Mutations in a minibinder against a Paeniclostridium sordellii protein

The target was an immunoglobulin-like domain-containing protein from Paeniclostridium sordellii.

Target sequence: TKKVTVVVKAKPEIKKEVKNEAPVITATENLILEVGQKFDMSMLNVKVSDKEDKNLDVKYEGKVNTDSAGNYTITITAKDSKGLTTTKKVTVVVKAKPEIKKEVKNEAPVITA

Starting binder sequence: SNEGRAFLRELKRALREKAKEIPKDNTAFLTVVNLEQSLIDMAKKQGKEEYALIIYYVFNGISQEVIANPKMSIEEILDMAEDALEKAFGNQ

Predicted starting complex, target first:
Amino acid sequence: TKKVTVVVKAKPEIKKEVKNEAPVITATENLILEVGQKFDMSMLNVKVSDKEDKNLDVKYEGKVNTDSAGNYTITITAKDSKGLTTTKKVTVVVKAKPEIKKEVKNEAPVITA
Amino acid sequence: SNEGRAFLRELKRALREKAKEIPKDNTAFLTVVNLEQSLIDMAKKQGKEEYALIIYYVFNGISQEVIANPKMSIEEILDMAEDALEKAFGNQ
């Protein structure tokens, strides 16, 4: 009896590596507030997208203290399911509006000639 | 007014002196913020709160221009700021 060995070779498939692009973040980059205004993240109009990945992890870091004049940074980080990361920094400046004091007329010393 | 014109001359000097101190890696936006703070502080130290308020409003406009044109050079910012301050204080 003849021995017949049939070897079915699986054709090696070299999958072309699909480059995944990092997420894209669009946002307001510079914001001015006055002391006493409320800050809300919606003011930054953050939009995050990725052509290849619809499962995006978005994180926000930083605090804005609108009771204190100063420069504040919000860092926006978007991460896709493969760990590709994009970062955008937003500068929020809280300004104290100078107050005008009404001139208080001091009573002049009474000088009578 | 003579007081407004004298203060304007002081503002222009202070503006140019402060610009020399601002880190060169600052964005145009942060440059404007730093310039404004310096001038407002100067006006406040002199007890000129009305002038500080005028500076505040002038620089609100300058800041919006720089937000729209973030690549403005420091010289363009200084020229714009001096022109705006001249208009605001020239009749004080």

All structures and binding changes described here were computed predictions, not laboratory measurements.

(1) Here p.Phe29Leu/p.Glu36Met sharply lowered predicted binding relative to the starting design. In binder helix 2, Phe29 had rested against target Asn30, Ile32, Thr91 and Val93, while Glu36 had formed a salt bridge with target Lys95. The mutant could not be placed reliably on the target. Shrinking a hydrophobic anchor while removing a charge pair may have left too little to hold it.

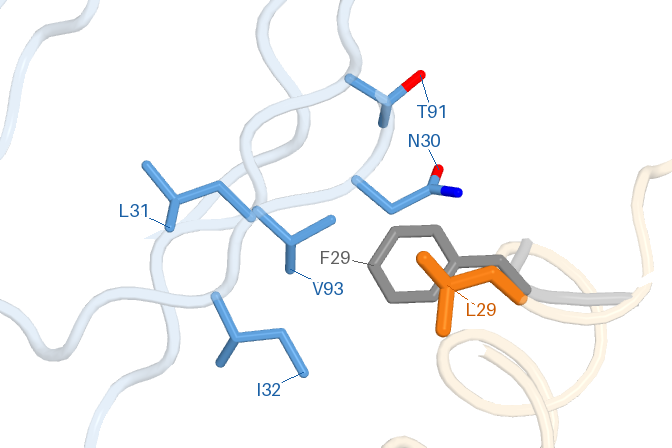
Binder p.Phe29Leu overlaid on the earlier pose, with the old side chain in gray, the new one in orange, and target Asn30, Ile32, Thr91 and Val93 in blue. In every panel, a dashed line is a polar contact in that particular model; the text follows the consensus of the predictions, so the two can differ.

(2) The p.Phe29Tyr/p.Glu36Met/p.Glu49His mutant was set against the running best, still the starting design, and its predicted binding was far inferior. No dependable pose emerged. Binder Glu49 had only grazed target Pro98 and Glu99, so likelier causes were the lost charge opposite target Lys95 or the hydroxyl added near target Ile32 and Val93.

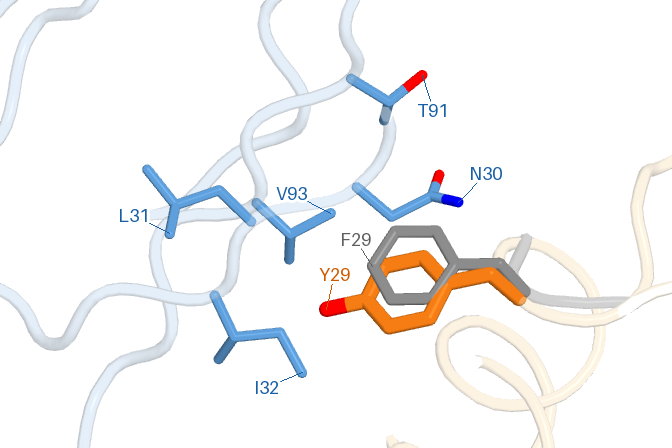
Binder p.Phe29Tyr overlaid on the earlier pose, beside target Asn30, Ile32, Thr91 and Val93.

(3) For p.Leu53Glu/p.Ile67Ala, the computed binding verdict was strongly unfavorable, and the binding mode was uncertain. In binder helix 3, Leu53 had lain against target Lys97, Pro98 and Ile100, whereas Ile67 had scarcely reached target Asn30. A carboxylate probably suited the nonpolar proline and isoleucine poorly, despite the nearby lysine.

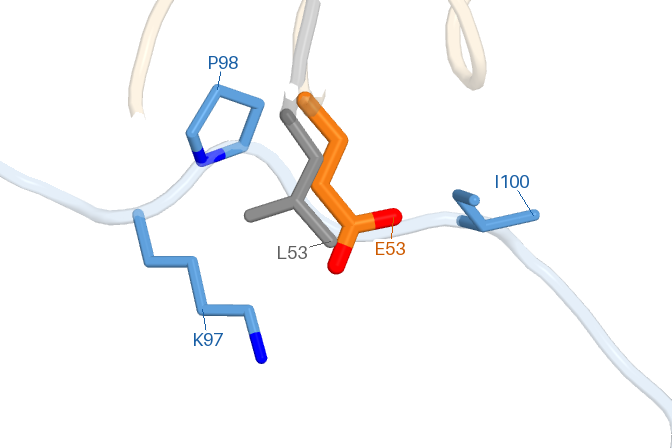
Binder p.Leu53Glu with target Lys97, Pro98 and Ile100.

(4) The p.Glu49Gly/p.Tyr56Gly/p.Ser63Val mutant's predicted affinity was much lower than that of the running best. Binder Tyr56 had hydrogen-bonded to target Glu34 and packed against it and target Lys95, Lys97 and Pro98; the other two residues had made only glancing contacts. No reliable complex was obtained, plausibly because the ring was lost and two glycines weakened helix 3.

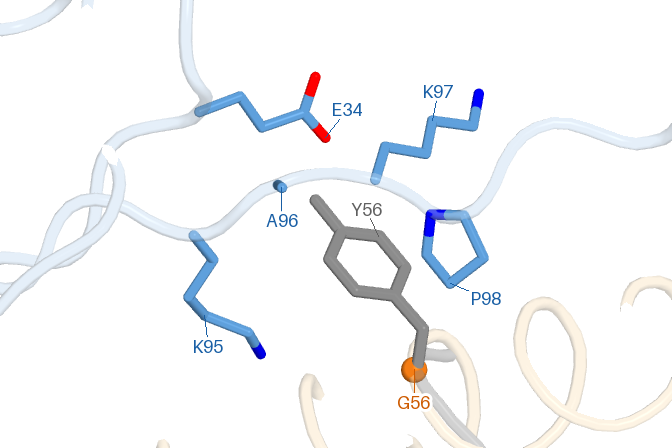
Binder p.Tyr56Gly overlaid on the earlier pose, beside target Glu34, Lys95, Lys97 and Pro98.

(5) Predicted affinity for p.Glu36Met/p.Ser63Asp was classed as severely compromised. Binder Met36 touched target Lys95 without the former salt bridge. Binder Asp63 paired with that lysine instead and packed against target Ile32, which the serine had only brushed, while binder Leu53 lost contact with target Pro98. The new charge pair apparently could not replace the old one in this background.

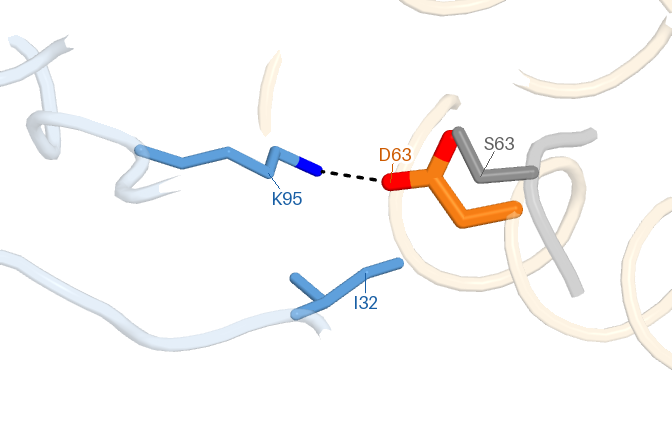
Binder p.Ser63Asp with target Ile32 and Lys95.

(6) The modelled grip of the p.Val33Ser/p.Ser63Asp mutant tightened, and it became the running best. Binder Ser33 kept the valine's contact with target Val93 and added a hydrogen bond to target Asn71, against which binder Leu30 now also packed. Binder Asp63 again engaged target Ile32 and Lys95, this time with binder Glu36 retained. Either new polar interaction could have contributed.

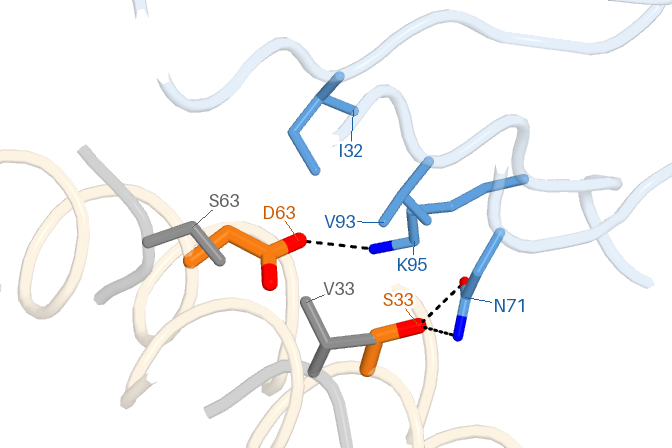
Binder p.Val33Ser/p.Ser63Asp with target Ile32, Asn71, Val93 and Lys95.

(7) Here p.Leu30Gln/p.Glu49Asp raised predicted binding, and both mutations were carried forward. Binder position 30 exchanged its contact with target Asn71 for packing and a hydrogen bond with target Thr91. Binder Asp49 remained peripheral, near target Glu99, Ile100 and Lys101. Matching an amide to the threonine was a plausible source of the gain, although neither mutation was tested alone.

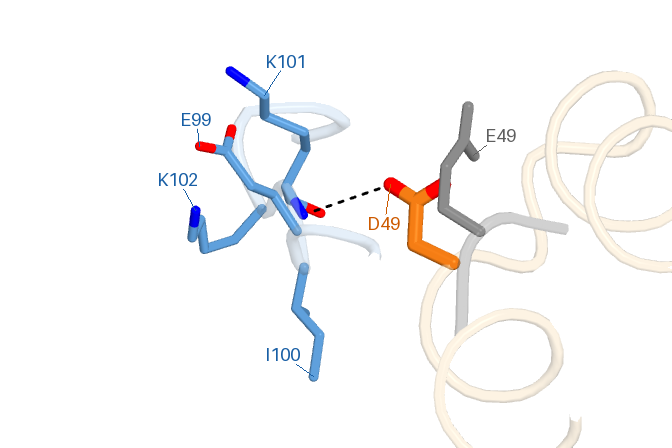
Binder p.Glu49Asp with target Glu99, Ile100 and Lys101.

(8) Set against the running best, the p.Phe29Tyr/p.Glu36Lys/p.Glu50Leu mutant showed far inferior predicted binding and no trustworthy pose. The salt bridge from binder Glu36 gave way to a positive charge that could repel target Lys95. The binder's Phe29 contacts around target Ile32 and Val93, and its Glu50 contact with target Ile100, may also have been disturbed.

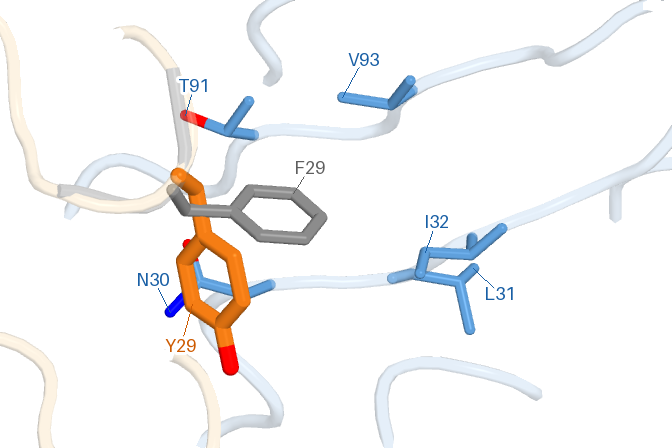
Binder p.Phe29Tyr superposed on the earlier pose, with target Asn30, Ile32, Thr91 and Val93.

(9) For p.Phe29Leu/p.Glu36Lys/p.Ile40Leu, the predicted verdict was strongly unfavorable, and no clear placement was found. The charge facing target Lys95 was again reversed, now alongside a smaller anchor at binder position 29 and altered branching at position 40, which had contacted target Pro98. Repulsion would explain both this mutant and the previous one, but was isolated in neither.

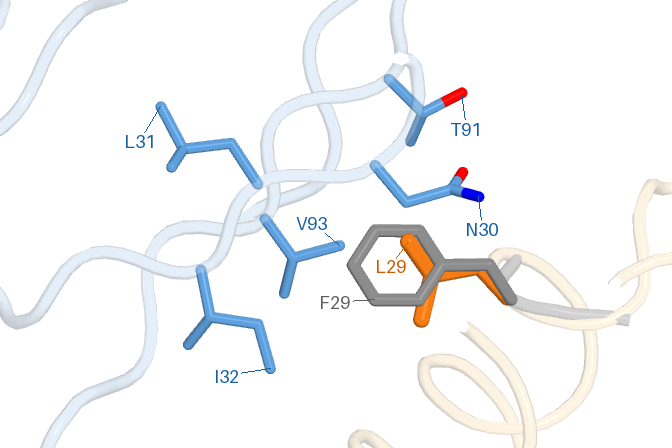
Binder p.Phe29Leu superposed on the earlier pose, with target Asn30, Ile32, Thr91 and Val93.

(10) The modelled grip of the p.Gln30Leu/p.Ser33Val mutant loosened. Restoring these two starting residues removed the hydrogen bonds to target Thr91 and Asn71. Binder Val33 still packed against target Val93, but binder Leu30 only skimmed the surface. Because binder Asp49 and Asp63 were unchanged, the comparison supported a contribution from the Gln30 and Ser33 pair itself.

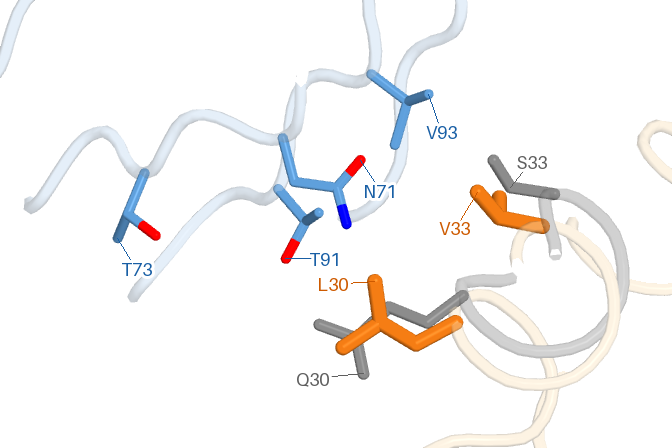
Binder p.Gln30Leu/p.Ser33Val with target Asn71, Thr73, Thr91 and Val93.

(11) Predicted affinity for p.Glu21Lys/p.Phe29Leu/p.Glu36Met was classed as improved, making this the running best. Binder Leu29 kept contact with target Asn30, Ile32 and Val93 but not Thr91, and binder Met36 lay against target Lys95 in place of the salt bridge. Binder Tyr57 gained packing against target Lys97, while binder Gln30 lost its hydrogen bond to target Thr91. These contacts did not readily explain the gain. The same mutations at positions 29 and 36 had fared badly in mutant 1, so the intervening changes, perhaps Ser33 and Asp63 together, may have made them acceptable. Binder Lys21, in helix 1, had no stable target contact, but an indirect effect remained possible.

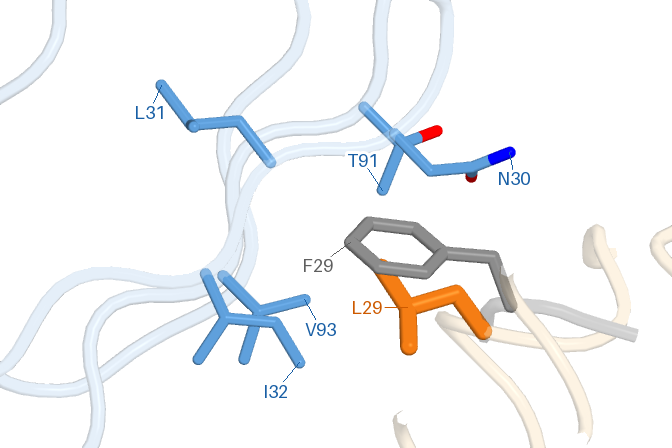
Binder p.Phe29Leu with target Asn30, Ile32, Thr91 and Val93.

(12) The grip of the p.Thr27Lys/p.Leu29Lys/p.Gln92Met mutant was predicted to loosen greatly. In a binder loop, Lys27 replaced a marginal contact with a salt bridge to target Glu29. Binder Lys29 hydrogen-bonded to the backbone of target Glu29 and Thr91, and binder Met92 made no lasting contact. The added bonds did not account for the outcome; the cost of placing a charge against nonpolar target Ile32 and Val93 may have outweighed them.

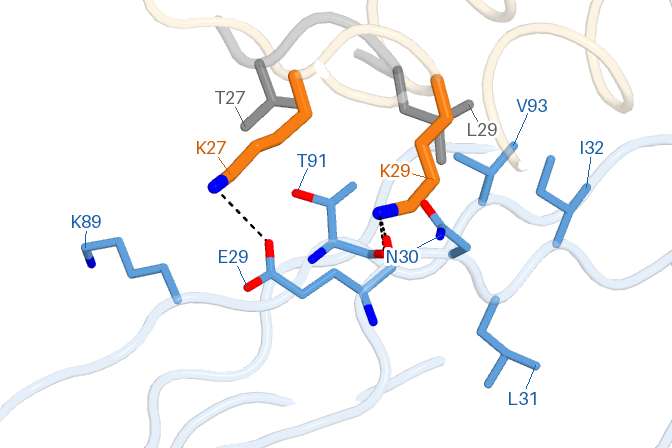
Binder p.Thr27Lys/p.Leu29Lys with target Glu29, Ile32, Thr91 and Val93.

(13) Here p.Leu53Phe/p.Tyr56His/p.Phe59Gln greatly lowered predicted binding. Binder Phe53 preserved the leucine's contacts and Gln59 packed against target Lys95, but binder His56 lost the hydrogen bond to target Glu34 and the packing against target Lys95 and Ala96. The pose shifted, and binder Met36, Ile40 and Asp49 also lost contacts. Histidine may have been too short to span the tyrosine's site.

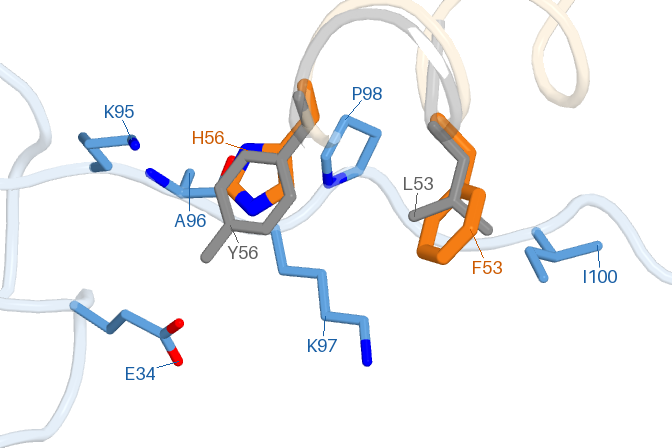
Binder p.Leu53Phe/p.Tyr56His with target Glu34, Lys95, Lys97, Pro98 and Ile100.

(14) The p.Ala52Leu/p.Phe89Lys mutant was compared with the running best, and its computed binding was inferior. Binder Leu52 touched target Pro98 as the alanine had, but binder Ile40 and Tyr57 lost their packing against target Pro98 and Lys97, respectively. The larger residue may have crowded this loop. Binder position 89, in helix 4, had no consistent target contact, although lysine there could have affected the fold.

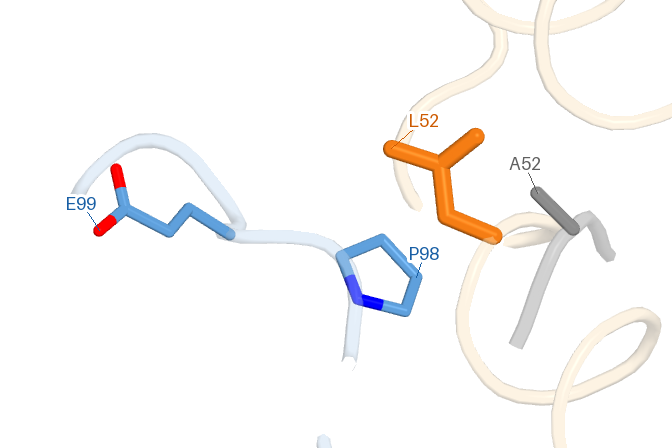
Binder p.Ala52Leu with target Pro98 and Glu99.

(15) For p.Asp49Glu/p.Glu50Ala, the predicted binding verdict was neutral, and the running best was retained. Binder position 49 went from packing against target Ile100 to brushing target Glu99, Ile100 and Lys101, while binder position 50 stayed marginal. This edge of the interface seemed to tolerate modest changes in length and charge.

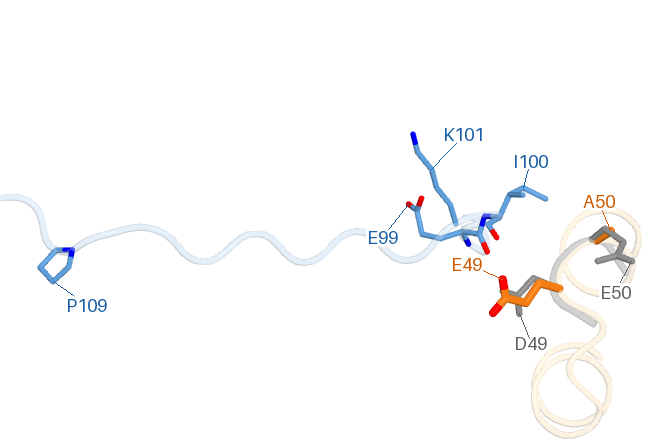
Binder p.Asp49Glu/p.Glu50Ala with target Glu99, Ile100 and Lys101.

(16) The p.Ile40Phe/p.Pro70Arg/p.Ala88Ile mutant's expected affinity was much lower than that of the running best, and its pose was unresolved. Binder Ile40 had rested on target Pro98, where a phenyl ring may not have fitted. Binder Pro70 had hardly touched target Asn30, and binder Ala88 had made no steady contact, so any harm from those mutations more likely involved the binder's own structure.

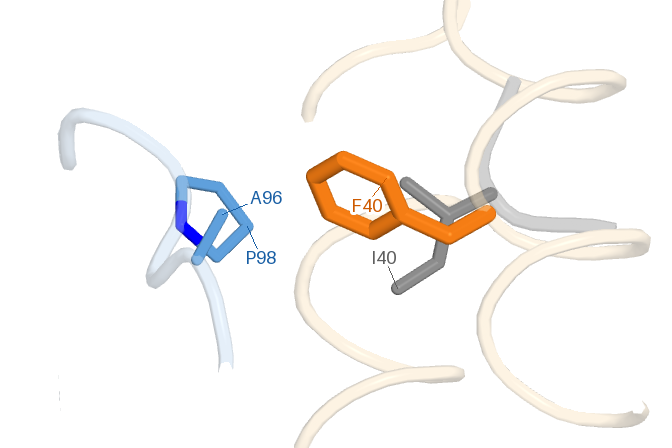
Binder p.Ile40Phe with target Ala96 and Pro98.

(17) Predicted affinity for p.Leu29Ser/p.Ala52Tyr was classed as severely compromised, with no credible pose. Serine at binder position 29 was probably too small and polar to cover target Ile32 and Val93 as leucine had. Tyrosine at binder position 52 added bulk where alanine had met target Pro98, consistent with the crowding suggested for mutant 14.

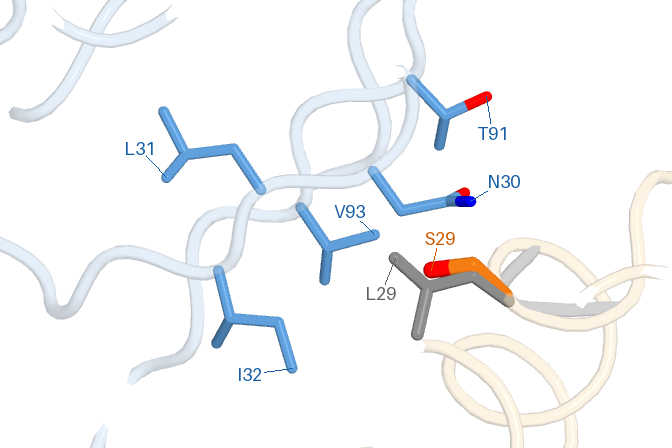
Binder p.Leu29Ser overlaid on the earlier pose, beside target Asn30, Ile32 and Val93.

(18) The modelled grip of the p.Phe59Tyr/p.Asn60Pro mutant loosened greatly. Binder Tyr59 made fuller contact with target Lys95, but binder Pro60 lost the asparagine's hydrogen bond to it. Binder Met36 and Tyr56 also stopped packing against that lysine, as did Tyr57 against target Lys97. New hydrogen bonds from binder Gln30 and Gln37 did not compensate. Proline, which lacks a backbone amide hydrogen, probably distorted helix 3.

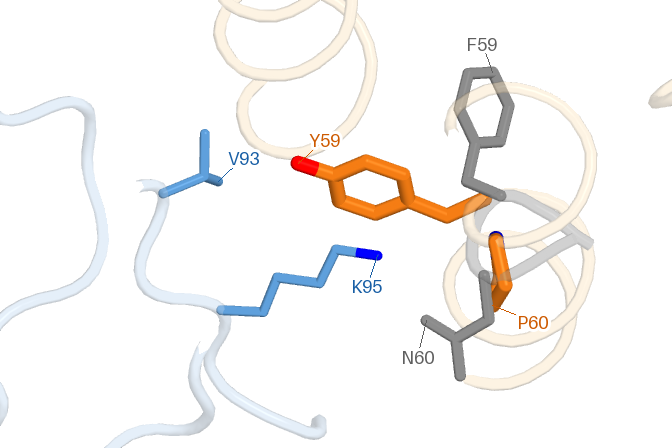
Binder p.Phe59Tyr/p.Asn60Pro with target Val93 and Lys95.

The best design overall was mutant 11, which differed from the start by p.Glu21Lys/p.Phe29Leu/p.Leu30Gln/p.Val33Ser/p.Glu36Met/p.Glu49Asp/p.Ser63Asp. Its interface was modelled with confidence, and its predicted binding was far better than that of the starting design.

Final binder sequence: SNEGRAFLRELKRALREKAKKIPKDNTALQTVSNLMQSLIDMAKKQGKDEYALIIYYVFNGIDQEVIANPKMSIEEILDMAEDALEKAFGNQ

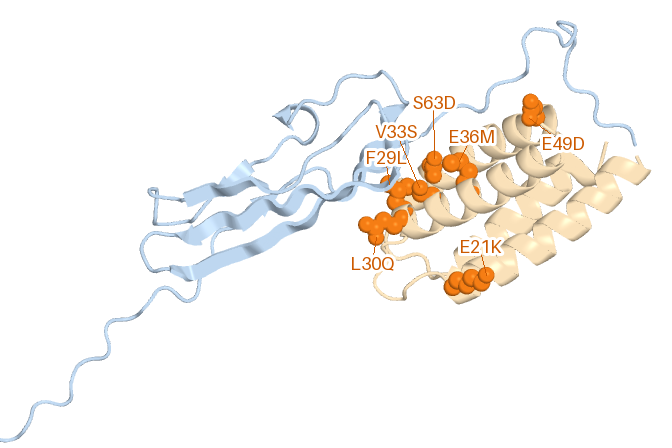
The final complex, with the target in pale blue, the binder in pale orange, and side chains that differ from the start as orange spheres.

Taken together, the predictions favored a binder whose helix 2 placed a sizeable nonpolar residue at position 29 over target Ile32 and Val93, with polar Gln30 and Ser33 meeting target Thr91 and Asn71. Binder Asn34 also hydrogen-bonded to that asparagine. Target Lys95 was best served by an acidic partner, finally binder Asp63, and a hydrogen bond from binder Asn60; methionine at binder position 36 was favored only in combination with other changes. Along the target loop from Ala96 to Ile100, the favored binder residues were aliphatic Ile40 and Leu53, small Ala52, and Tyr56 and Tyr57, which combined packing with hydrogen bonds to target Glu34 and Lys97, respectively.

Because mutations were always combined, the features to avoid could only be inferred. The predictions disfavored binders with a charged or hydroxyl-bearing residue at 29, lysine at 36, added bulk at 40 or 52, an acid at 53, a smaller residue at 56, or proline at 60.